Scientist: Here are the two sequences, each numbered straight along its own chain. The target is the mycobacterial lipoprotein LpqN, possibly just one domain of it: MTTTPRTRNLAAVTLLVTALAATACDHQVGVPSASSSAPAVLAPPTPPTTTSKASSTPAKAPQQPLDYTRLLLEGRDISSATDTYTAQPATPNPGTKTGAEVLLVNSDQTKAVNILLAALPDPAAAPSALQEAQANLATAVTGGQPQPFPVGSGGTVVSGTSPDGTKSVTVLLFTEGAALARIEFDGVPGQPAVRDFVTNVGQKQDIALRVGLGTTNGPA
The binder is a nanobody, and this is the starting design: QVQLQESGGGLVQAGGSLRLSCAASGSTISIFIVGWYRQAPGKQRELLASITPGDDTYYADSVKDRFTISRDNAKNTVYLQINSLKPEDTAVYYCNSLRIGPSREPSNYWGQGTQVTVSS

In silico complex, binder last:
Amino acid sequence: MTTTPRTRNLAAVTLLVTALAATACDHQVGVPSASSSAPAVLAPPTPPTTTSKASSTPAKAPQQPLDYTRLLLEGRDISSATDTYTAQPATPNPGTKTGAEVLLVNSDQTKAVNILLAALPDPAAAPSALQEAQANLATAVTGGQPQPFPVGSGGTVVSGTSPDGTKSVTVLLFTEGAALARIEFDGVPGQPAVRDFVTNVGQKQDIALRVGLGTTNGPA
Amino acid sequence: QVQLQESGGGLVQAGGSLRLSCAASGSTISIFIVGWYRQAPGKQRELLASITPGDDTYYADSVKDRFTISRDNAKNTVYLQINSLKPEDTAVYYCNSLRIGPSREPSNYWGQGTQVTVSS
Repeated sequence: MTTTPRTRNLAAVTLLVTALAATACDHQVGVPSASSSAPAVLAPPTPPTTTSKASSTPAKAPQQPLDYTRLLLEGRDISSATDTYTAQPATPNPGTKTGAEVLLVNSDQTKAVNILLAALPDPAAAPSALQEAQANLATAVTGGQPQPFPVGSGGTVVSGTSPDGTKSVTVLLFTEGAALARIEFDGVPGQPAVRDFVTNVGQKQDIALRVGLGTTNGPA
Repeated sequence: QVQLQESGGGLVQAGGSLRLSCAASGSTISIFIVGWYRQAPGKQRELLASITPGDDTYYADSVKDRFTISRDNAKNTVYLQINSLKPEDTAVYYCNSLRIGPSREPSNYWGQGTQVTVSS
């Protein structure tokens, strides 16, 4: 019954989640509100001046808050012929903030990829969220300096070692619309994740966010 | 859980060699990443070499041409052969066994260390 505390690689991650906000919606326009909507037409016997509820509803495809667990990559998205990854059960809304987290582990448990997705209050919060995430990286990775990286908006990568020296660690940060992504690559000490793998995983996650959130990613 | 016992340290003259052993019990050593580290007084622990379950090896640049890591699965033991020893190799040598996953807290175990002292 002696559980000794181990290195906690993900402690820094919890800070990112505090920036979450429930931003469901807004703007979909394209509603032919047509007022029509008042399809309401359906019923003006007496009171429904408030029938406006009908006009705000029907054709709005993206009205519900997204389930961020559906935006996470799966093992097959990052596996290769020589290295198979399996996703562990995803954690929805980590720390009770909107988002999702998953750990993907290769078959011999020598590498892992941890993906944290966090909702932002709006896209304008992205620079502050990235800065905060970068300021917290020292709890996960030491010995490296942040560098720009071509993934999403504001892509930033740091490669080094875990604070206890037992793992190679690379952390990739980026935003896509009103989402922040933090992807941590853990591996054999002395053997950092190769750049092409980090790029591939990051770009796939960015695409999943862009498609699943419905955002248009302009020039970074 | 695994327990690790290092042995094979001692006093040796500069230019000499030692073979350090990291014997495992409680689990099969071949499923872990096994690393050899050293720590001199007042210094941070540094990675010297590691071996994976798939037999991939790593060596720090400072020891690359002098140290060799290997595993004997029948004896459940990982070795570090340390050659051409120098006084600056004097330290306590530790082995570490690690698995990354499946939980977010990795399985990480250390031995108690074995002293290597290199006299000039």
Where on the target does it sit?

Colleague: On a face built from strands and the loops beside them. The strands supply Glu101, Leu103, Val105, Lys111, Ala112, Asn114, Arg182, Glu184, Asp186 and Gly187. The loops supply Gln88, Asp108 to Thr110, Asp164 to Lys167, and Val188 to Gln191. The binder's CDR3 covers much of the strand surface, while CDR1 and CDR2 lean on Thr110 and the Val188 to Gln191 loop. Everything here, structures and binding effects alike, is predicted; none of it comes from measurements.

Scientist: The first round makes one change, Ile100Leu. What does Ile100 do?

Colleague: It sits in CDR3, where its backbone hydrogen-bonds with the backbone of target Gln109 and its side chain lies against Thr110, Ala112, Lys167, Asp186 and Gly187. With leucine, predicted affinity holds level, and the working design stays as it is. Leu100 keeps the backbone pairing and most of the contacts, trading Ala112 and Lys167 for Lys111. The two side chains are similar in size and greasiness, which probably explains the tie.

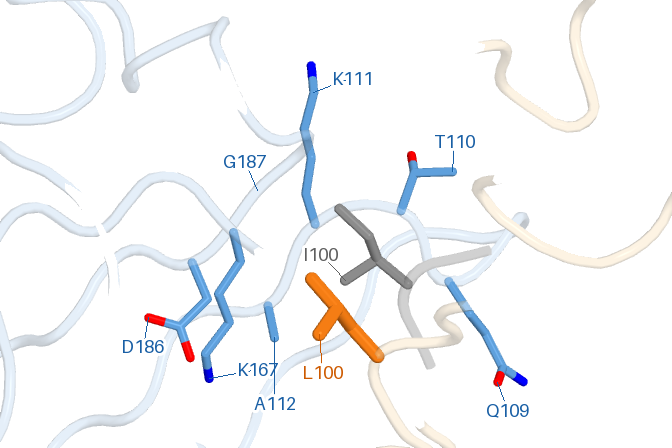
Ile100Leu, with the old side chain in gray, the new one in orange and target residues Gln109, Thr110, Lys111, Ala112, Lys167, Asp186 and Gly187 in blue. Dashes in these pictures mark polar contacts in a single prediction; the text goes by what most predictions agree on, which may be fewer bonds.

Scientist: Next, the same position gets a polar residue: Ile100Thr.

Colleague: The contacts being replaced are the ones just described. Predicted affinity falls, so the change is dropped. The binder is modelled in a different pose, with the Thr100 side chain hydrogen-bonding to the backbone of Ala129 and touching Leu180. Threonine is smaller and more polar than isoleucine, so it likely holds the original site less well.

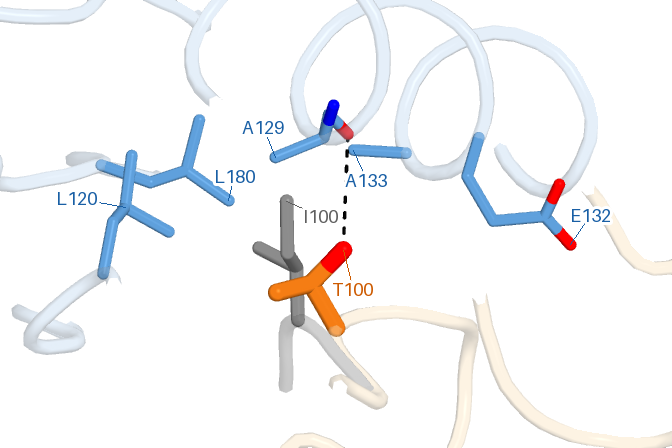
Ile100Thr, with the old binder laid onto the new pose, near target residues Leu120, Ala129, Glu132, Ala133 and Leu180.

Scientist: Now CDR2, with Pro53Arg.

Colleague: Pro53 rests against target Thr110. Predicted affinity falls sharply, and proline stays. The model can't place the arginine variant reliably, so there are no new contacts to interpret. One possible reason is that a long, charged side chain doesn't suit a spot filled by a compact one.

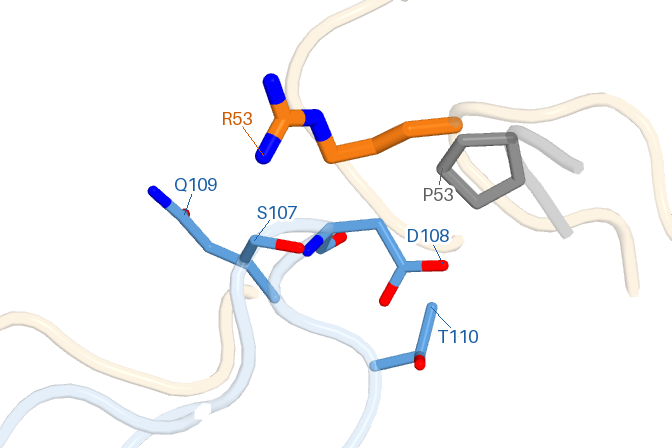
Pro53Arg, beside target residues Ser107, Asp108, Gln109 and Thr110.

Scientist: And Ser107Gln, back in CDR3?

Colleague: Ser107 only grazes target Arg6. Predicted affinity is unchanged, and the change isn't kept. Gln107 makes just a glancing contact with Gln109, while the binder's Arg104 picks up Leu103. Neither side chain does much here, which fits the flat result.

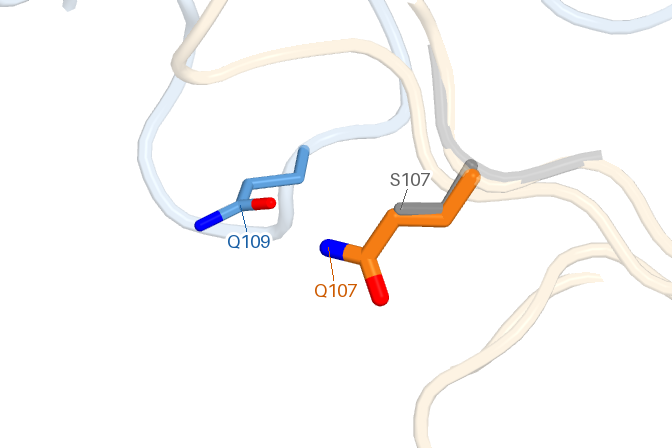
Ser107Gln, with the old binder laid onto the new pose, near target Gln109.

Scientist: The following round pairs two changes, Tyr58Glu + Asn96Arg.

Colleague: Tyr58, in CDR2, lies over target Gly190 and Gln191. Asn96, at the start of CDR3, lightly meets Thr166. Together the changes bring a large drop in predicted affinity, and both are discarded. No dependable pose comes out, and the pair can't show which change is to blame.

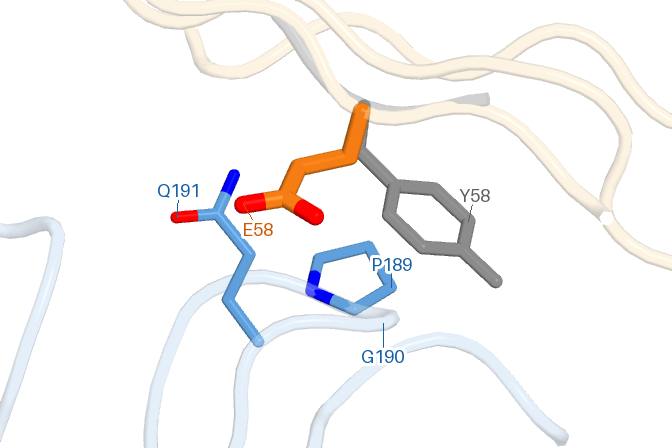
Tyr58Glu, with the variant laid onto the earlier design's pose, near target residues Pro189, Gly190 and Gln191.

Scientist: Gly54Lys is another CDR2 change. Does Gly54 touch anything?

Colleague: Nothing steadily. Predicted affinity rises, and Lys54 joins the working design. It now lies against target Asp108 and forms a salt bridge with it. Opposite charges meeting where there was no side chain before is the likely gain.

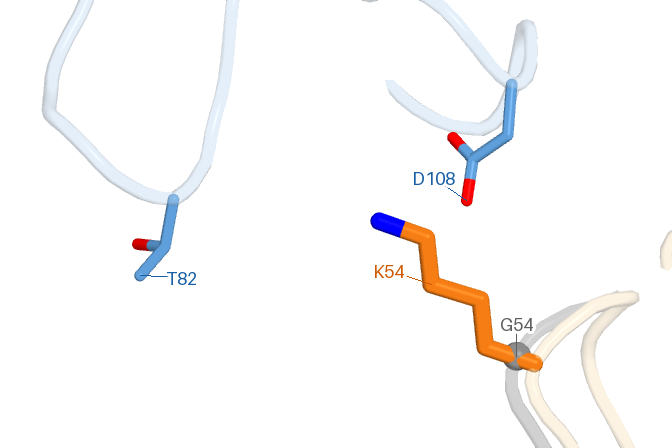
Gly54Lys, with target residues Thr82 and Asp108.

Scientist: With Lys54 in place, Pro53Tyr comes up.

Colleague: Pro53 still sits on Thr110. Predicted affinity falls steeply, so proline remains. Again the model offers no trustworthy placement. Tyrosine and the earlier arginine differ in charge, but both are much bulkier than proline, so size may be the shared problem.

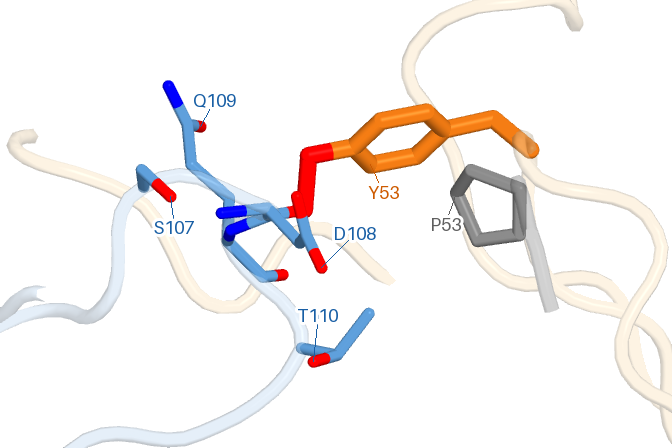
Pro53Tyr, beside target residues Ser107, Asp108, Gln109 and Thr110.

Scientist: Then Lys54Arg + Glu105Lys, which keeps a positive charge at 54.

Colleague: Lys54 has its salt bridge to Asp108, while Glu105, in CDR3, has no lasting contact. Predicted affinity drops a long way, and neither change is kept. The binder shifts to another pose, where Arg54 pairs with target Glu132 and touches Ala135, and Lys105 still contacts nothing steadily. The Asp108 bridge is gone, but the round doesn't separate the two changes.

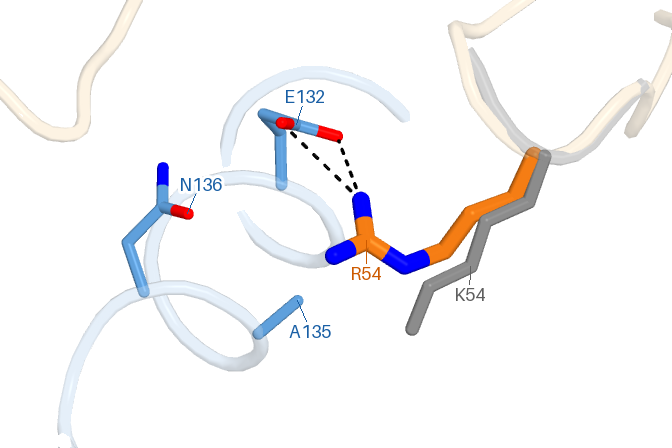
Lys54Arg, with the old binder laid onto the new pose, near target residues Glu132, Ala135 and Asn136.

Scientist: Asn96 returns, alone this time, as Asn96Ser.

Colleague: It has only that light touch on Thr166. Predicted affinity falls, and asparagine stays. Ser96 makes no steady contact, but so small a loss at the interface doesn't really explain the result.

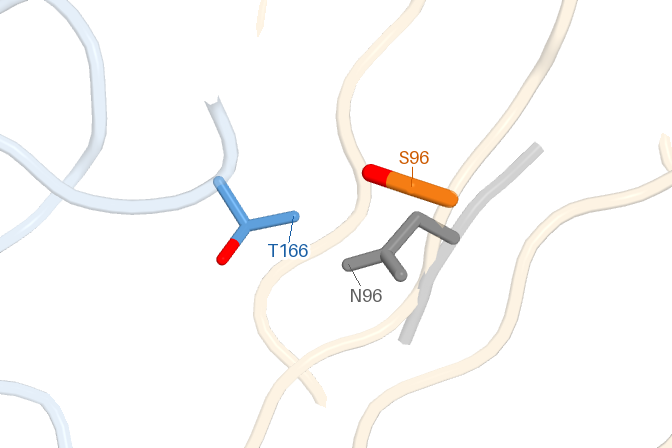
Asn96Ser, near target Thr166.

Scientist: Thr28Ser + Ile100Leu brings back a familiar change.

Colleague: Thr28, in CDR1, has no steady contact. Ile100 now also reaches Lys111, on top of its earlier contacts. Predicted affinity falls heavily, and the working design stands. Ser28 touches nothing steadily either, and Leu100 keeps its backbone pairing but gives up Thr110 and Lys167. Since Ile100Leu alone was neutral before Lys54 came in, suspicion falls on Thr28Ser or on the combination, though the contacts don't settle it.

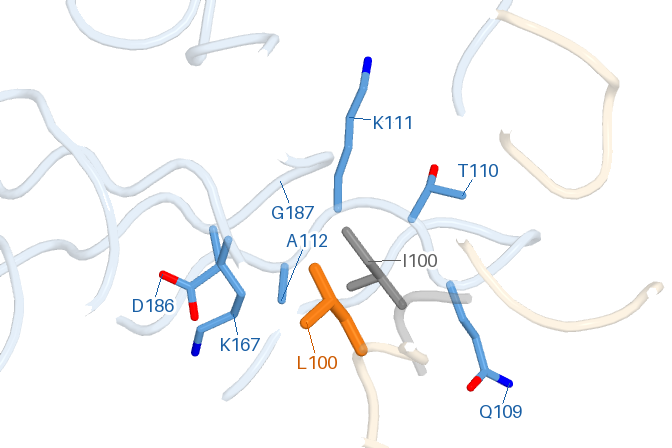
Ile100Leu, with target residues Gln109, Thr110, Lys111, Ala112, Lys167, Asp186 and Gly187.

Scientist: In CDR1 again, Ile33Arg.

Colleague: Ile33 nestles against target Thr110, Val188 and Pro189. Predicted affinity falls by a wide margin, and isoleucine is retained. The arginine variant gets no reliable pose. A charged side chain is probably a poor match for a spot lined by valine and proline.

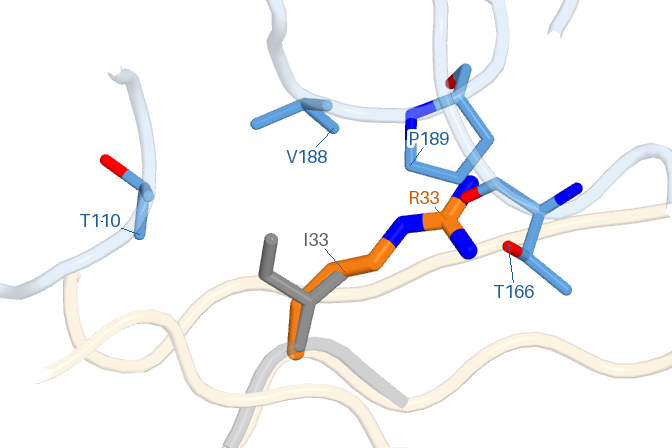
Ile33Arg, with the variant laid onto the earlier design's pose, near target residues Thr110, Thr166, Val188 and Pro189.

Scientist: A gentler swap there, with a partner: Ile33Leu + Gly101Glu.

Colleague: Gly101, in CDR3, brushes Val105 and Gln109. Predicted affinity again falls far, and both changes are rejected. Leu33 keeps Val188 and Pro189 but loses Thr110, and Glu101 only skims Leu103 and Gln109. Neighboring Ile100 gains Val105 but loses Thr110, Lys167 and Asp186. That disturbance may matter, but which change causes it is unclear.

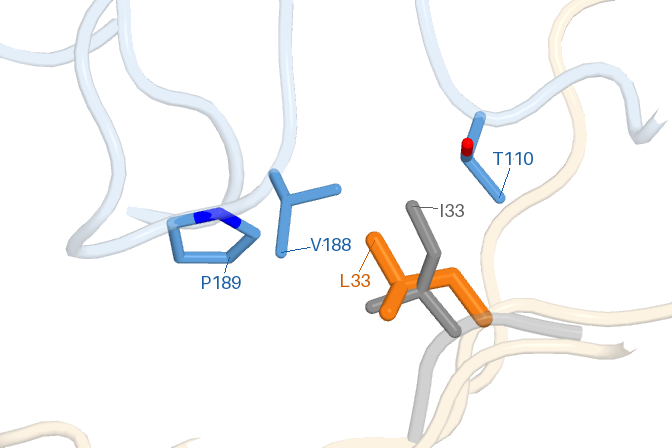
Ile33Leu, with target residues Thr110, Val188 and Pro189.

Scientist: Two CDR3 changes come next, Ser103Arg + Asn108Ser.

Colleague: Ser103 has no steady contact, while Asn108 hydrogen-bonds to target Asp164 and Thr166. Predicted affinity rises, and both changes are carried forward. Yet Arg103 merely grazes Leu103, Ser108 keeps only faint touches on Asp164 and Thr166, and binder Leu98 lets go of Thr166. The contacts don't account for the gain, and it belongs to the pair.

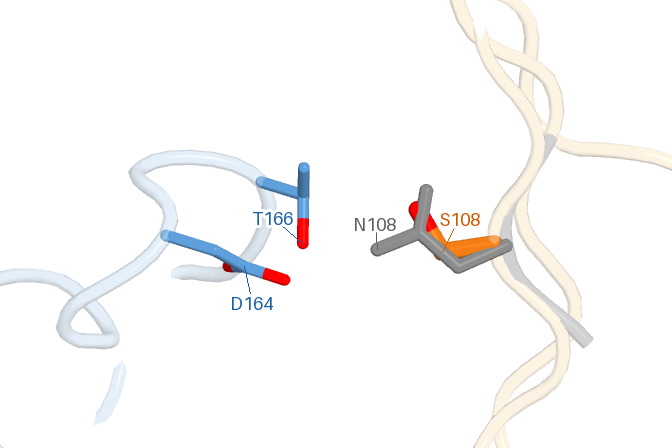
Asn108Ser, with target residues Asp164 and Thr166.

Scientist: Now Tyr58Arg + Pro102Gly.

Colleague: Tyr58 covers Gly190 and Gln191, and Pro102, in CDR3, skims Gln88, Leu103, Val105 and Gln109. Predicted affinity plunges, and neither change stays. No firm pose emerges. Glycine is more flexible than proline, which could loosen CDR3, but this round can't isolate that.

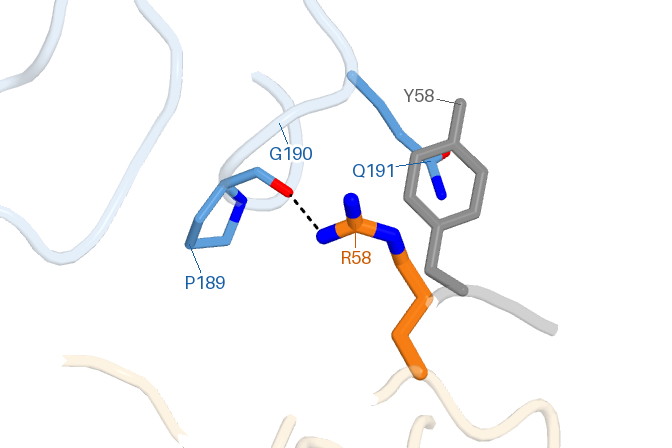
Tyr58Arg, near target residues Pro189, Gly190 and Gln191.

Scientist: Position 100 gets an aromatic side chain with Ile100Phe.

Colleague: Ile100 holds its backbone pairing with Gln109 and its contacts with Thr110, Ala112, Lys167, Asp186 and Gly187. Predicted affinity rises, and Phe100 enters the working design. It keeps all of these, adds contacts with Gln109 and Lys111, and makes a further backbone hydrogen bond to Gln109. Nearby, Arg104 gains Asn114 and a salt bridge with Glu184, despite lying close to like-charged Arg182. The larger greasy surface is a plausible reason for the gain.

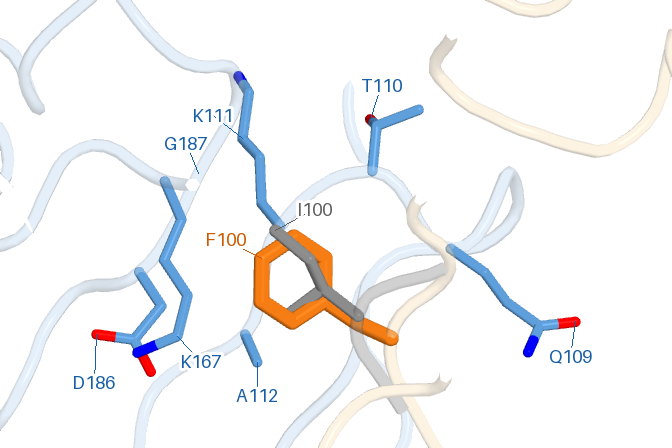
Ile100Phe, with target residues Gln109, Thr110, Lys111, Ala112, Lys167, Asp186 and Gly187.

Scientist: Phe100Lys + Arg103Met follows.

Colleague: Phe100 has that broad set of contacts, and Arg103 just grazes Leu103. Predicted affinity collapses, and both changes are turned down. The model finds no pose worth trusting. Losing the greasy ring at 100 is the likelier cause, though Arg103Met can't be cleared.

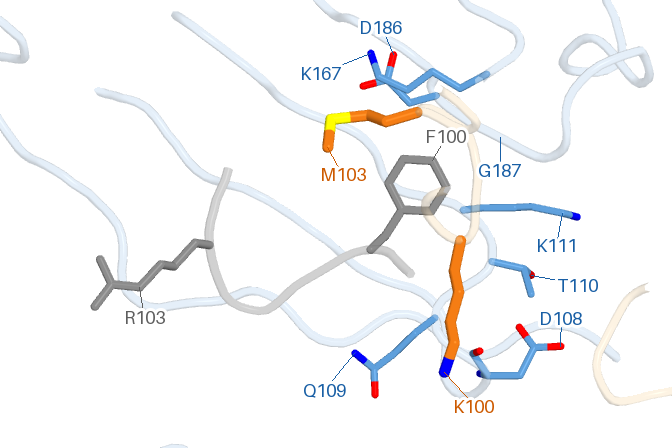
Phe100Lys + Arg103Met, with the variant laid onto the earlier design's pose, near target residues Asp108, Gln109, Thr110, Lys111, Lys167, Asp186 and Gly187.

Scientist: Next is Thr57Arg + Arg104Lys.

Colleague: Thr57, in CDR2, lightly meets Gln191. Arg104, in CDR3, touches Asn114 and bridges to Glu184 and Asp186. Predicted affinity stays put, and the working design is kept. Arg57 finds no steady contact, while Lys104 holds Asn114 and bridges to Glu101 instead. A positive charge still meets an acidic partner, which may be why little changes.

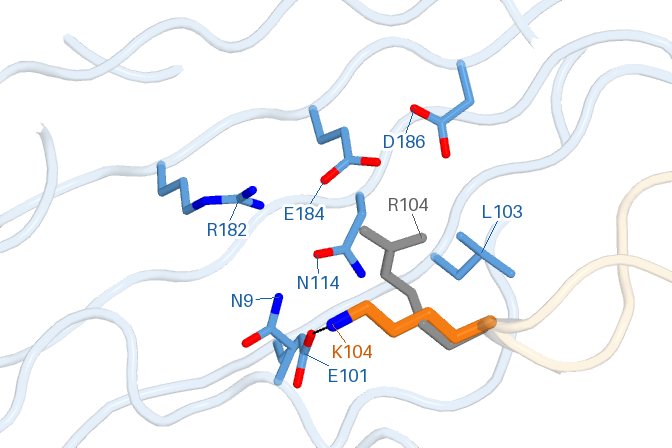
Arg104Lys, with target residues Asn9, Glu101, Leu103, Asn114, Arg182, Glu184 and Asp186.

Scientist: And Tyr58Arg by itself?

Colleague: Tyr58 still lies on Gly190 and Gln191. Predicted affinity shows no real change, and tyrosine stays. Arg58 keeps Gln191 but not Gly190. That points to Pro102Gly, or the pairing, behind the earlier drop, although that round came before Phe100.

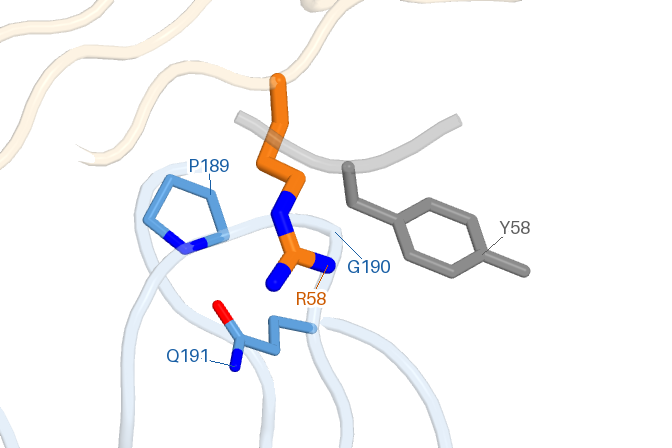
Tyr58Arg, near target residues Pro189, Gly190 and Gln191.

Scientist: So which design finishes best?

Colleague: The one carrying Gly54Lys, Ile100Phe, Ser103Arg and Asn108Ser, with predicted affinity far above the start: QVQLQESGGGLVQAGGSLRLSCAASGSTISIFIVGWYRQAPGKQRELLASITPKDDTYYADSVKDRFTISRDNAKNTVYLQINSLKPEDTAVYYCNSLRFGPRREPSSYWGQGTQVTVSS

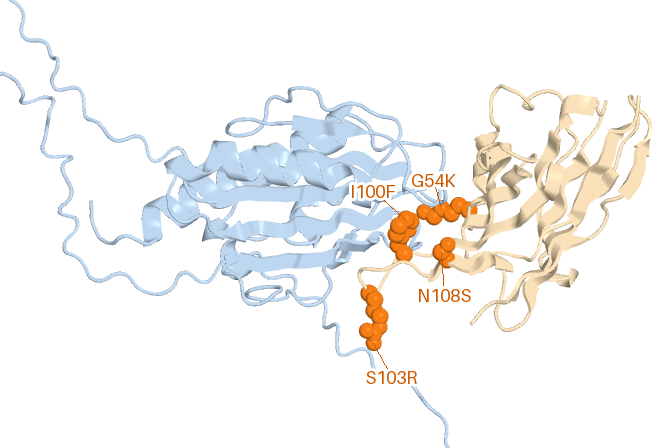
The whole final complex, with the target in pale blue, the binder in pale orange and the side chains that differ from the start as orange spheres.

Scientist: What does this target want from a binder, then?

Colleague: The predictions favor a large, greasy side chain at 100, over the Gln109 to Ala112 stretch and Asp186. Phenylalanine does best, isoleucine and leucine are level when swapped alone, and threonine loses; lysine loses too, though in a pair. At 33, they favor isoleucine against Thr110 and Val188: arginine fails alone, and leucine fails only alongside Gly101Glu. Position 53 wants compact proline, since both bulky replacements do badly.

For charge, Lys54 suits Asp108, while arginine there remains unproven because it was tried with Glu105Lys. Position 104 favors a positive side chain facing Glu101, Glu184 and Asp186, and lysine seems to serve as well as arginine. Position 58 accepts tyrosine or arginine, while glutamate is doubtful, having failed in a pair. Asn96 is best left alone, even though its contacts don't say why. Arg103 and Ser108 are worth keeping together, as their separate effects are unknown. Be wary, too, of Thr28Ser, Gly101Glu and Pro102Gly: each appears only in a pair that loses badly, so the doubt stands without a verdict.